A proline set between a cysteine and a phenylalanine is the landmark of this site, where it shares the surface with several histidines and a tryptophan. The target is a DUF427 domain-containing protein from Burkholderiales, and the binder is a helical miniprotein of 64 residues.

Target sequence: MPETPAKSPGHREHPEHRVVESRVAGRMTVELGGTCLADSRDVVRLEEDGHPARFYFPRDDVQMQFLKPSSTTTTCPFKGRASYFSLRTEGAKADDAVWSYEEPYAEHVGLTGRLAFDESTSEALLIRSLP

Starting binder: SRALREIRRRLRKYLKSGSGEDLYMLVLYTKREYKRTGDKKILRYLKRAERLREEYEEENGAFP

This is the structural model for those sequences.
């Protein structure tokens, strides 16, 4: 039997803090220095009070060959433990530019295994929304 | 007050750990207590916590 995901201590302590998932209506792409890293119509938007929106791509729509596992992890009290990847293409790199919640808390199981990209790690890393 | 003691405990915890999770919880708790009370001492802690968050994000990237 699969284990039931743990409930979020963050949501328990702060029920007023909004962390909301929704579907992106259209197509989204991610590029690093002109190289396509992701292209999907199955993106989850995550909106959290006080933070910019984040976009979570399914792995099947991501060019995983450009993602190198990192030893970096962080823990969000609402979403769970984030595991990181660095980006490496022929002409560009961005350290710890990608994260995933492999075992998110119960409230955020919709993020499981999806990949989010941090544009702040490189000026060449661009997330675009398309019709 | 009980709120100020808890805020100081959380601040010490973050300063010792350097943990993004501890900082995140410090900011949220302090903001909620300021919103509830309007206490100027709590506002000073909130401003400090928010500066710490800005410094953390500059070094480590935005919170995931």
């Amino acid at each position: 039997m699969p284990e039931t995901p743990a409930k979020s201590p963050g949501h328990r302590e702060h029920p007023e803090h909004r962390v909301v998932e929704s579907r992106v209506a259209g197509r989204m792409t991610v590029e690093l220095g002109g190289t396509c890293l992701a292209d999907s119509r199955d993106v989850v938007r995550l909106e959290e009070d006080g933070h910019p929106a984040r976009f979570y791509f399914p792995r099947d729509d991501v060019q995983m060959q450009f993602l190198k596992p990192s030893s970096t992890t962080t823990t969000c009290p609402f979403k769970g433990r984030a595991s990181y990847f660095s980006l490496r293409t022929e002409g560009a790199k961005a350290d710890d530019a990608v994260w995933s919640y492999e075992e998110p808390y119960a409230e955020h199981v919709g993020l499981t295994g999806r990949l989010a990209f941090d544009e702040s790690t490189s000026e060449a890393l661009l997330i675009r929304s398309l019709p | 007050s009980r709120a100020l003691r808890e805020i100081r405990r959380r601040l010490r915890k973050y300063l010792k750990s350097g943990s993004g999770e501890d900082l995140y919880m410090l900011v949220l708790y302090t903001k909620r207590e300021y919103k509830r009370t309007g206490d100027k001492k709590i506002l000073r802690y909130l401003k400090r916590a928010e500066r710490l968050r800005e410094e953390y994000e500059e070094e480590n990237g935005a919170f995931p």

All structures and binding outcomes here are computer predictions, not measurements. The binder's second helix lies against the target's Pro77, Phe78, His14 and His17, while its C-terminal tail reaches Arg54 and Trp99. Each design adds mutations to the parent sequence, meaning the best binder so far.

## Design 1: position 21

Is E21I expected to keep, gain or lose binding? It is likely to lose a great deal, so the parent stays. The binder's Glu21 rests against the target's Thr75 and Pro77, but with isoleucine no reliable complex emerges. A side chain that branches close to the backbone may fit poorly here.

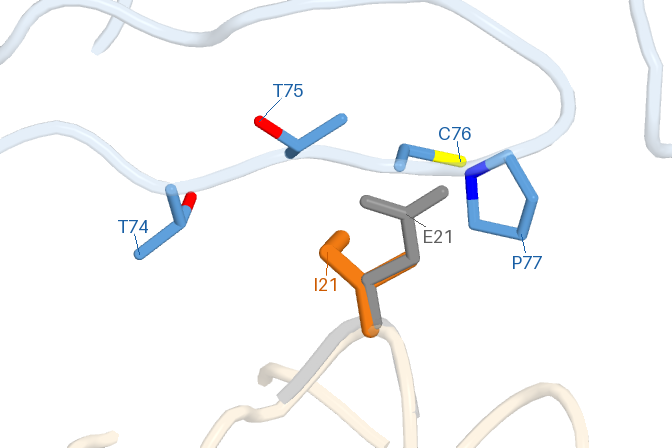
E21I, laid onto the parent's pose near Thr75 and Pro77, with the old side chain gray, the new one orange and target residues blue. In every panel, a dashed line is a polar contact in that particular model; the discussion ignores those that don't recur across predictions.

## Design 2: position 62

Does A62V hurt or help? It helps predicted binding and becomes the parent sequence. The tail's Ala62 only grazes the target's Arg54, whereas valine packs against it. The extra methyl groups probably fill space along the arginine's long side chain.

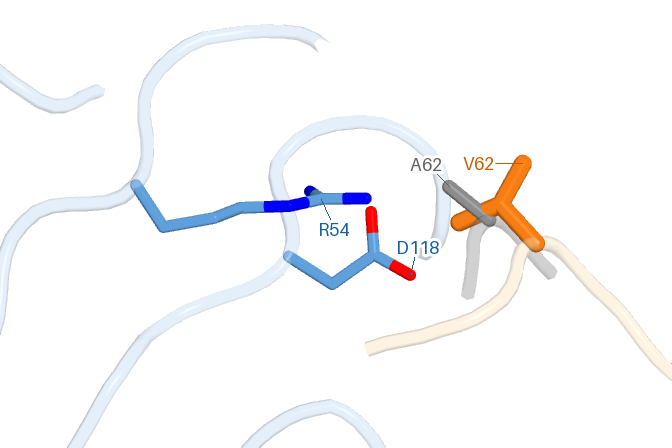
A62V beside the target's Arg54 and Asp118.

## Design 3: positions 24 and 39

Is Y24M with D39S beneficial, detrimental or neutral? It is predicted to be detrimental and is set aside. The binder's Tyr24 hydrogen-bonds to the target's His17, Glu48 and His51, and packs on both histidines, Pro77 and Phe78. Methionine keeps only the Pro77 and Phe78 packing.

Nearby, the binder's Met25 leaves the target's His14, and Arg32 trades its bonds to His14 and Glu16 for packing on His14. Loop position 39 has no lasting target contact with either residue.

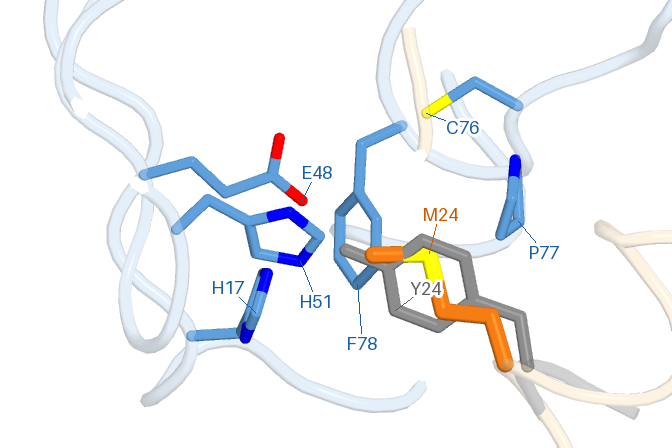
Y24M among the target's His17, Glu48, His51, Pro77 and Phe78.

## Design 4: position 24

Should Y24M alone keep, gain or lose binding? It is likely to lose binding, and the parent stands. Tyrosine's hydrogen bonds vanish again, as does the salt bridge from the binder's Arg32 to the target's Glu16. Methionine is therefore a setback in this parent even without D39S.

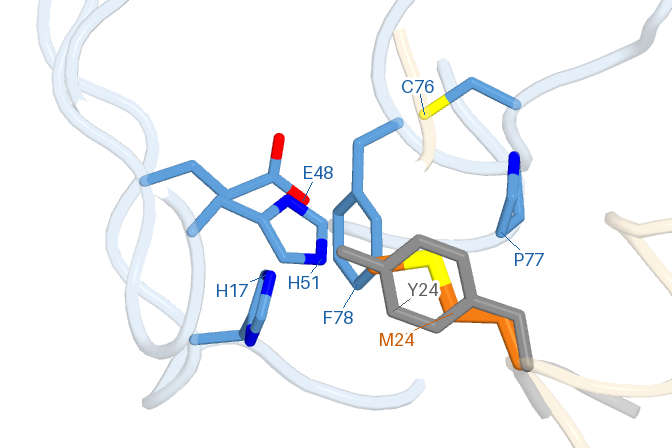
Y24M on its own, near the target's His17, Glu48, His51 and Phe78.

## Design 5: positions 24 and 53

Do Y24F and R53Q hurt or help? Together they hurt predicted binding, and neither is kept. Phenylalanine preserves tyrosine's packing but lacks the hydroxyl that bonds to the target's His17, Glu48 and His51. In the third helix, Gln53 loses arginine's hydrogen bond to His51. Either loss could contribute.

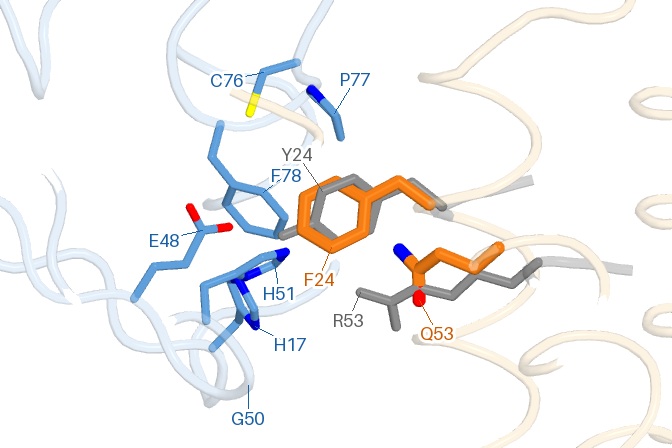
Y24F and R53Q around the target's His17, Glu48 and His51.

## Design 6: positions 24 and 27

Which label fits Y24M with V27H: beneficial, detrimental or neutral? The prediction is beneficial, and both enter the parent sequence. Met24 again gives up the hydrogen bonds and packs on the target's Pro77 and Phe78. Since Y24M alone is a setback, V27H makes the difference. Yet neither valine nor histidine at position 27 steadily touches the target, so the contacts do not explain the gain.

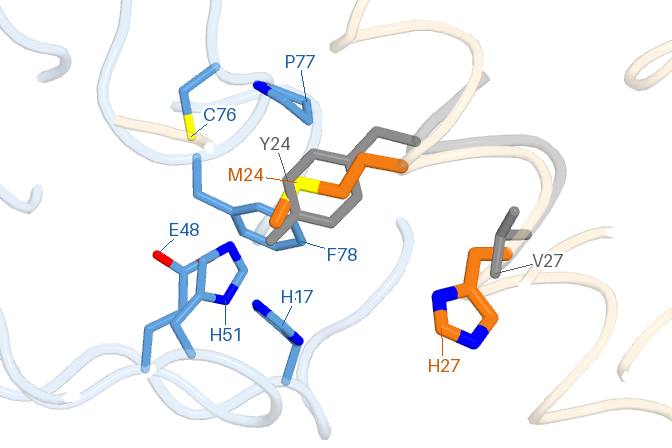
Y24M and V27H, with the target's His17, His51, Pro77 and Phe78.

## Design 7: positions 30 and 53

Is T30I with R53M expected to keep, gain or lose binding? It is likely to gain, and both mutations carry forward. Position 30, in the second helix, makes no steady target contact before or after. The binder's Arg53 hydrogen-bonds to the target's His51 and the Gly50 backbone, while methionine merely brushes His51. The binder's Met25 newly packs on the target's Gly10. A subtle reseating of the helix is possible, but neither mutation can be credited alone.

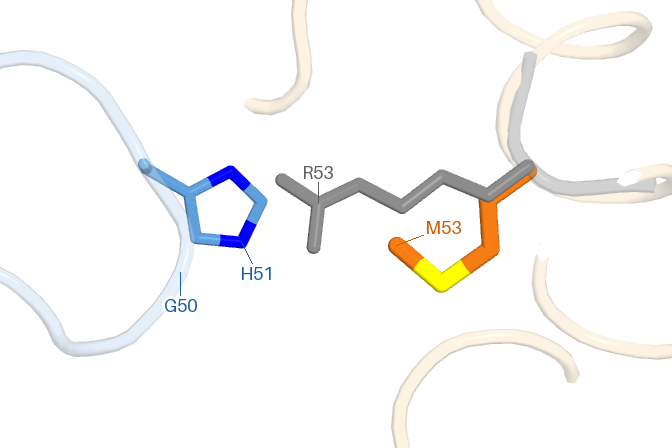
R53M beside the target's Gly50 and His51.

## Design 8: position 62

Does V62P hurt or help? It hurts predicted binding, so valine stays. In this parent, Val62 packs on the target's Arg54, Trp99 and Asp118, and its backbone hydrogen-bonds to Asp118. Proline retains only the Asp118 packing. Its ring leaves no backbone NH to donate, which plausibly explains the missing bond.

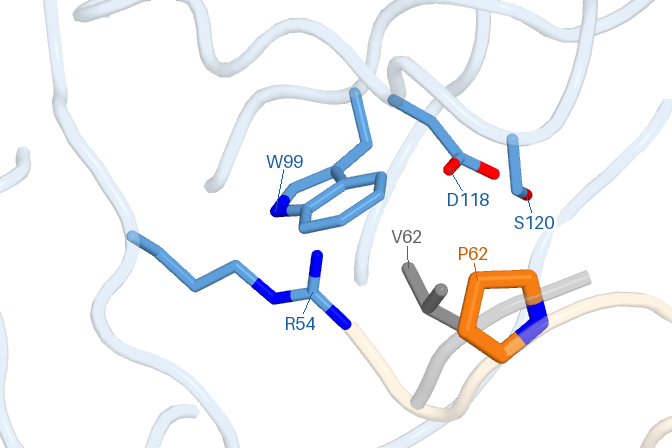
V62P near the target's Arg54, Trp99 and Asp118.

## Design 9: positions 21 and 56

Is E21D with Y56F beneficial, detrimental or neutral? It is computed to be detrimental and is dropped. Asp21 keeps the packing on the target's Thr75 and Pro77, adds Cys76, and hydrogen-bonds to Thr75 and the Cys76 backbone. However, the binder's position 56 loses its faint touch on the target's Thr74, and Val62 stops packing on Asp118. New hydrogen bonds do not guarantee a better design.

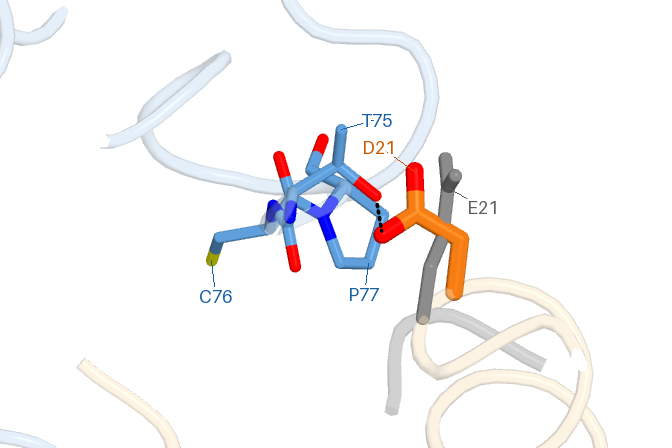
E21D against the target's Thr75, Cys76 and Pro77.

## Design 10: positions 21 and 32

Should E21Y with R32E keep, gain or lose binding? The pair is likely to gain, and it joins the parent sequence. Tyr21 covers the target's Thr75, Cys76 and Pro77, and aromatic rings often pack well against proline. Glu32 gives up arginine's hydrogen bonds to the target's His14 and Glu13 backbone, and replaces the Glu16 salt bridge with a like-charge contact. The tyrosine may outweigh that cost, though no design separates the mutations.

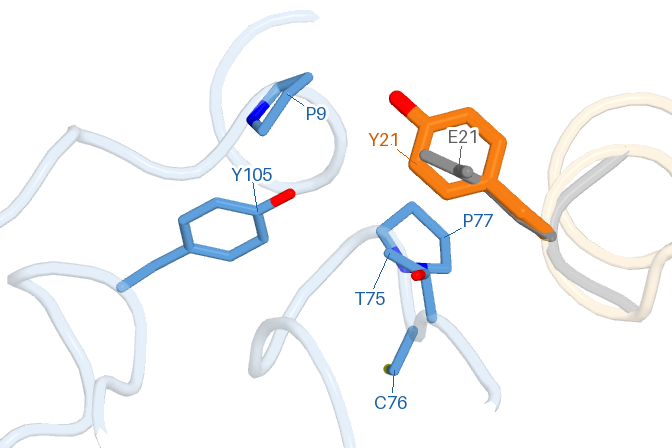
E21Y beside the target's Thr75, Cys76 and Pro77.

## Design 11: positions 62 and 64

Do V62I and P64S hurt or help? They hurt predicted binding badly, and the parent stands. Ile62 holds the target's Arg54 but loses Trp99 and Asp118. The binder's terminal Pro64 packs on the target's Ala82 and Trp99, with backbone bonds to Lys79 and Tyr101. Serine loses Ala82 and Lys79 while adding hydrogen bonds to the target's Tyr56, Thr74 and Tyr84. These apparently cannot make up for the tail's lost contacts.

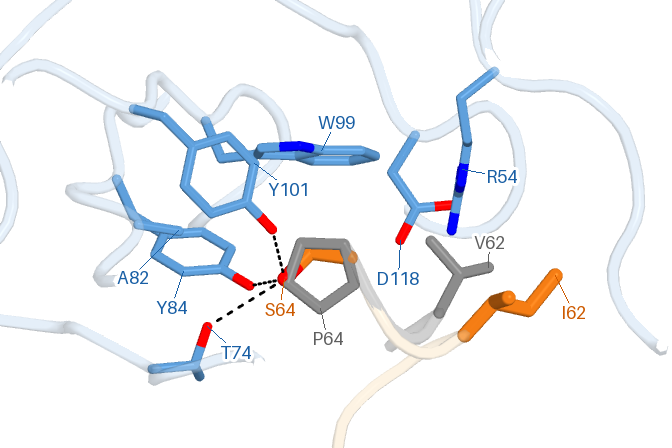
P64S and V62I among the target's Arg54, Ala82, Trp99, Tyr101 and Asp118.

## Design 12: positions 32 and 64

Which label fits E32F with P64L: beneficial, detrimental or neutral? The prediction is strongly detrimental, and neither is kept. The mutations remove the binder's glutamate beside the target's Glu16 and its proline on Ala82 and Trp99. No dependable pose results. Leucine may be a poor substitute for the compact ring, but Phe32 could also be responsible.

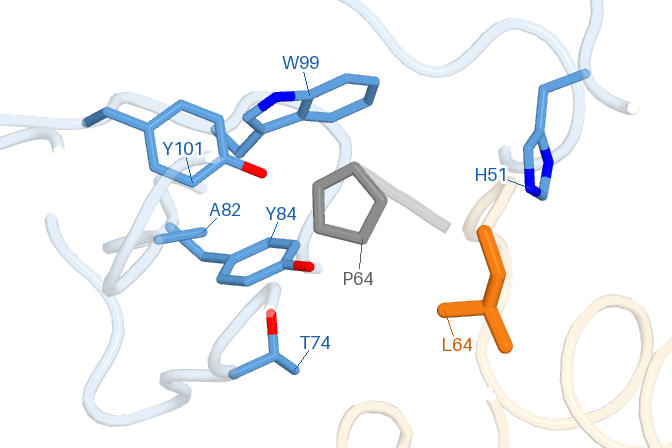
P64L, laid onto the parent's pose near the target's Ala82, Trp99 and Tyr101.

## Design 13: position 24

Is M24Y expected to keep, gain or lose binding? It is likely to lose heavily, so methionine remains. Met24 now packs on the target's Cys76, Pro77 and Phe78, and restoring tyrosine leaves the binder without a convincing placement. Tyrosine outperforms methionine in an earlier parent, so context matters. Perhaps the binder's newer neighbors, His27 and Tyr21, leave too little room for the ring.

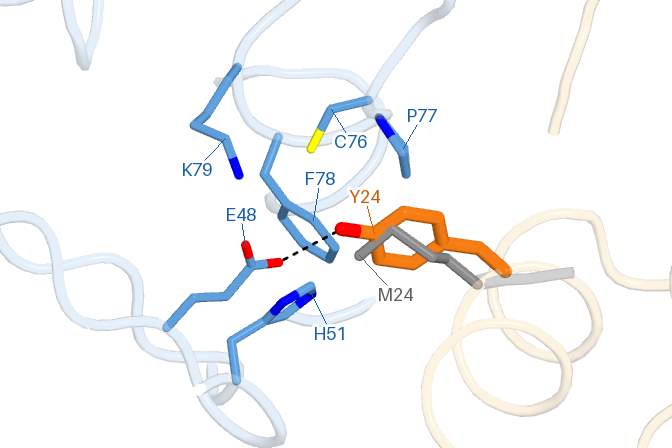
M24Y near the target's His51, Cys76, Pro77 and Phe78.

## Design 14: positions 10 and 24

Do R10N and M24F hurt or help? They greatly hurt predicted binding and are discarded. Arg10, in the first helix, forms a salt bridge with the target's Glu13 that neutral asparagine cannot make. Phenylalanine puts a rigid ring where Met24 meets the target's Pro77 and Phe78. With no trustworthy complex, the effects cannot be told apart.

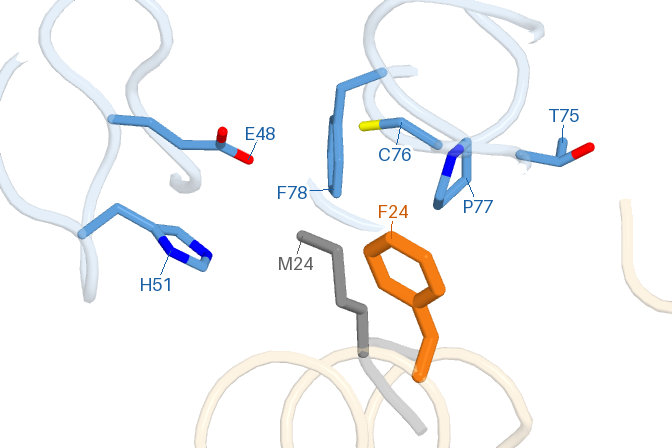
M24F near the target's His51, Cys76, Pro77 and Phe78.

## Design 15: positions 21 and 28

Is Y21L with L28F beneficial, detrimental or neutral? It is modelled as severely detrimental, leaving the parent unchanged. Leucine removes the binder's ring from the target's Thr75 to Pro77 stretch. Phenylalanine adds bulk where Leu28 nestles among the target's His14, His17 and Phe78. The pose becomes uncertain, perhaps through lost coverage, crowding or both.

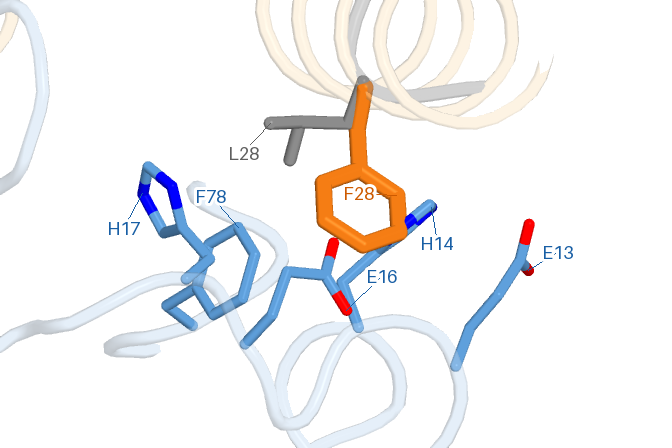
L28F, laid onto the parent's pose near the target's His14, His17 and Phe78.

## Design 16: positions 21 and 62

Should Y21H with V62I keep, gain or lose binding? A large loss is likely, and neither carries forward. His21 packs on the target's Thr75 and Pro77 and gains a backbone bond with Thr75, but loses Cys76. Ile62 preserves valine's packing without its backbone bond to the target's Asp118. These modest contact changes do not fully account for so large a drop.

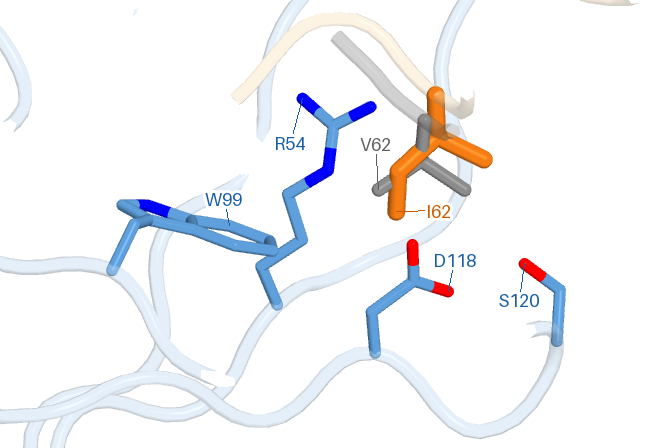
V62I beside the target's Arg54, Trp99 and Asp118.

## Design 17: positions 56 and 63

Do Y56D and F63K hurt or help? They hurt predicted binding sharply, so the parent stays. The binder's Tyr56 only skims the target's Thr74, and aspartate has no steady contact. Phe63 packs on the target's His51 and bonds through its backbone to Arg54, whereas lysine hardly reaches either, possibly repelled by the arginine.

The binder's Val62 shifts toward the target's Pro52, losing Trp99 and the Asp118 bond, which suggests a displaced tail. In the helix, Met24 gains the target's His17 while Met25 loses His14.

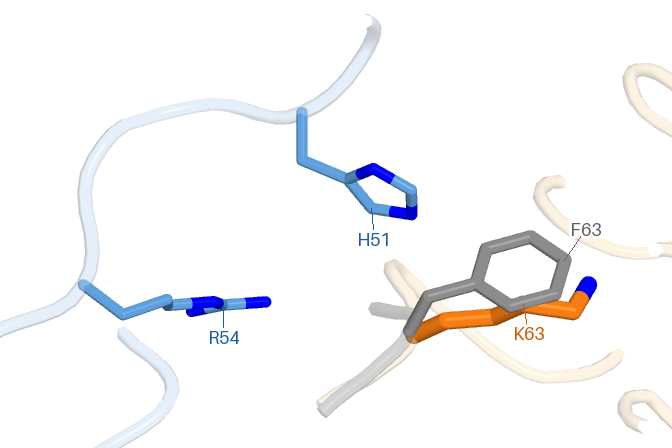
F63K near the target's His51 and Arg54.

## Design 18: positions 21 and 24

Which label fits Y21R with M24I: beneficial, detrimental or neutral? The prediction is highly detrimental, and both are dropped. The binder's Tyr21 and Met24 jointly cover the target's Thr75 to Phe78 stretch. A charged arginine and a shorter, branched isoleucine may not match that surface, and no credible pose is found.

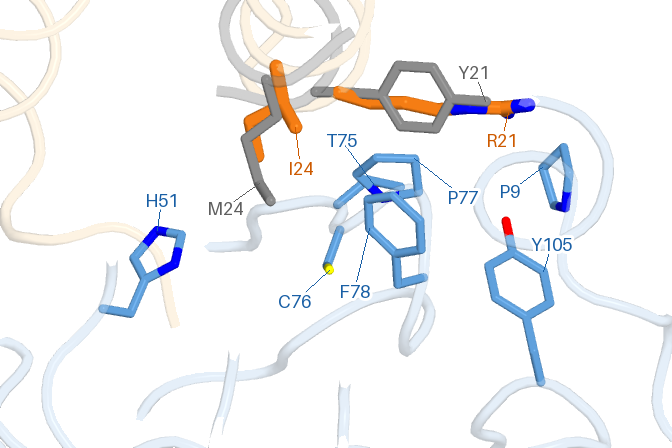
Y21R and M24I around the target's Thr75, Cys76, Pro77 and Phe78.

## What the target wants

Design 10 is the best overall, with a confidently modelled interface and far better predicted binding than the start. It carries E21Y, Y24M, V27H, T30I, R32E, R53M and A62V.

Final binder: SRALREIRRRLRKYLKSGSGYDLMMLHLYIKEEYKRTGDKKILRYLKRAERLMEEYEEENGVFP

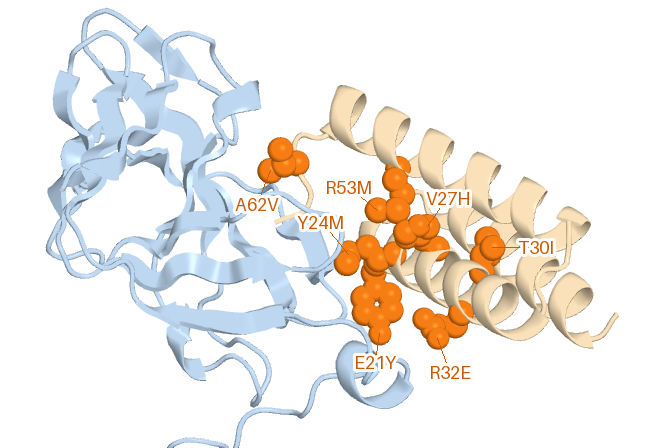
The final complex, with the target pale blue, the binder pale orange and side chains that differ from the start as orange spheres.

The predictions favor a largely nonpolar helix face around the target's Pro77 and Phe78: a broad tyrosine ring at binder position 21, flexible methionines at 24 and 25, and leucine at 28. Met24 is favored only in designs that also carry His27. The binder's Arg10 supplies a positive partner for the target's Glu13, while the salt bridge from position 32 appears dispensable.

In the tail, they favor a compact valine at 62 with its backbone free to bond to the target's Asp118, an aromatic residue at 63 against His51, and proline at 64 against Ala82 and Trp99.

They disfavor isoleucine at 21, proline at 62 and a return to tyrosine at 24 in the final setting. Isoleucine at 62 and replacements of Arg10, Leu28, Phe63 or Pro64 also look risky, although each appears only alongside another mutation. Overall, close packing seems a better guide to predicted binding here than added hydrogen bonds.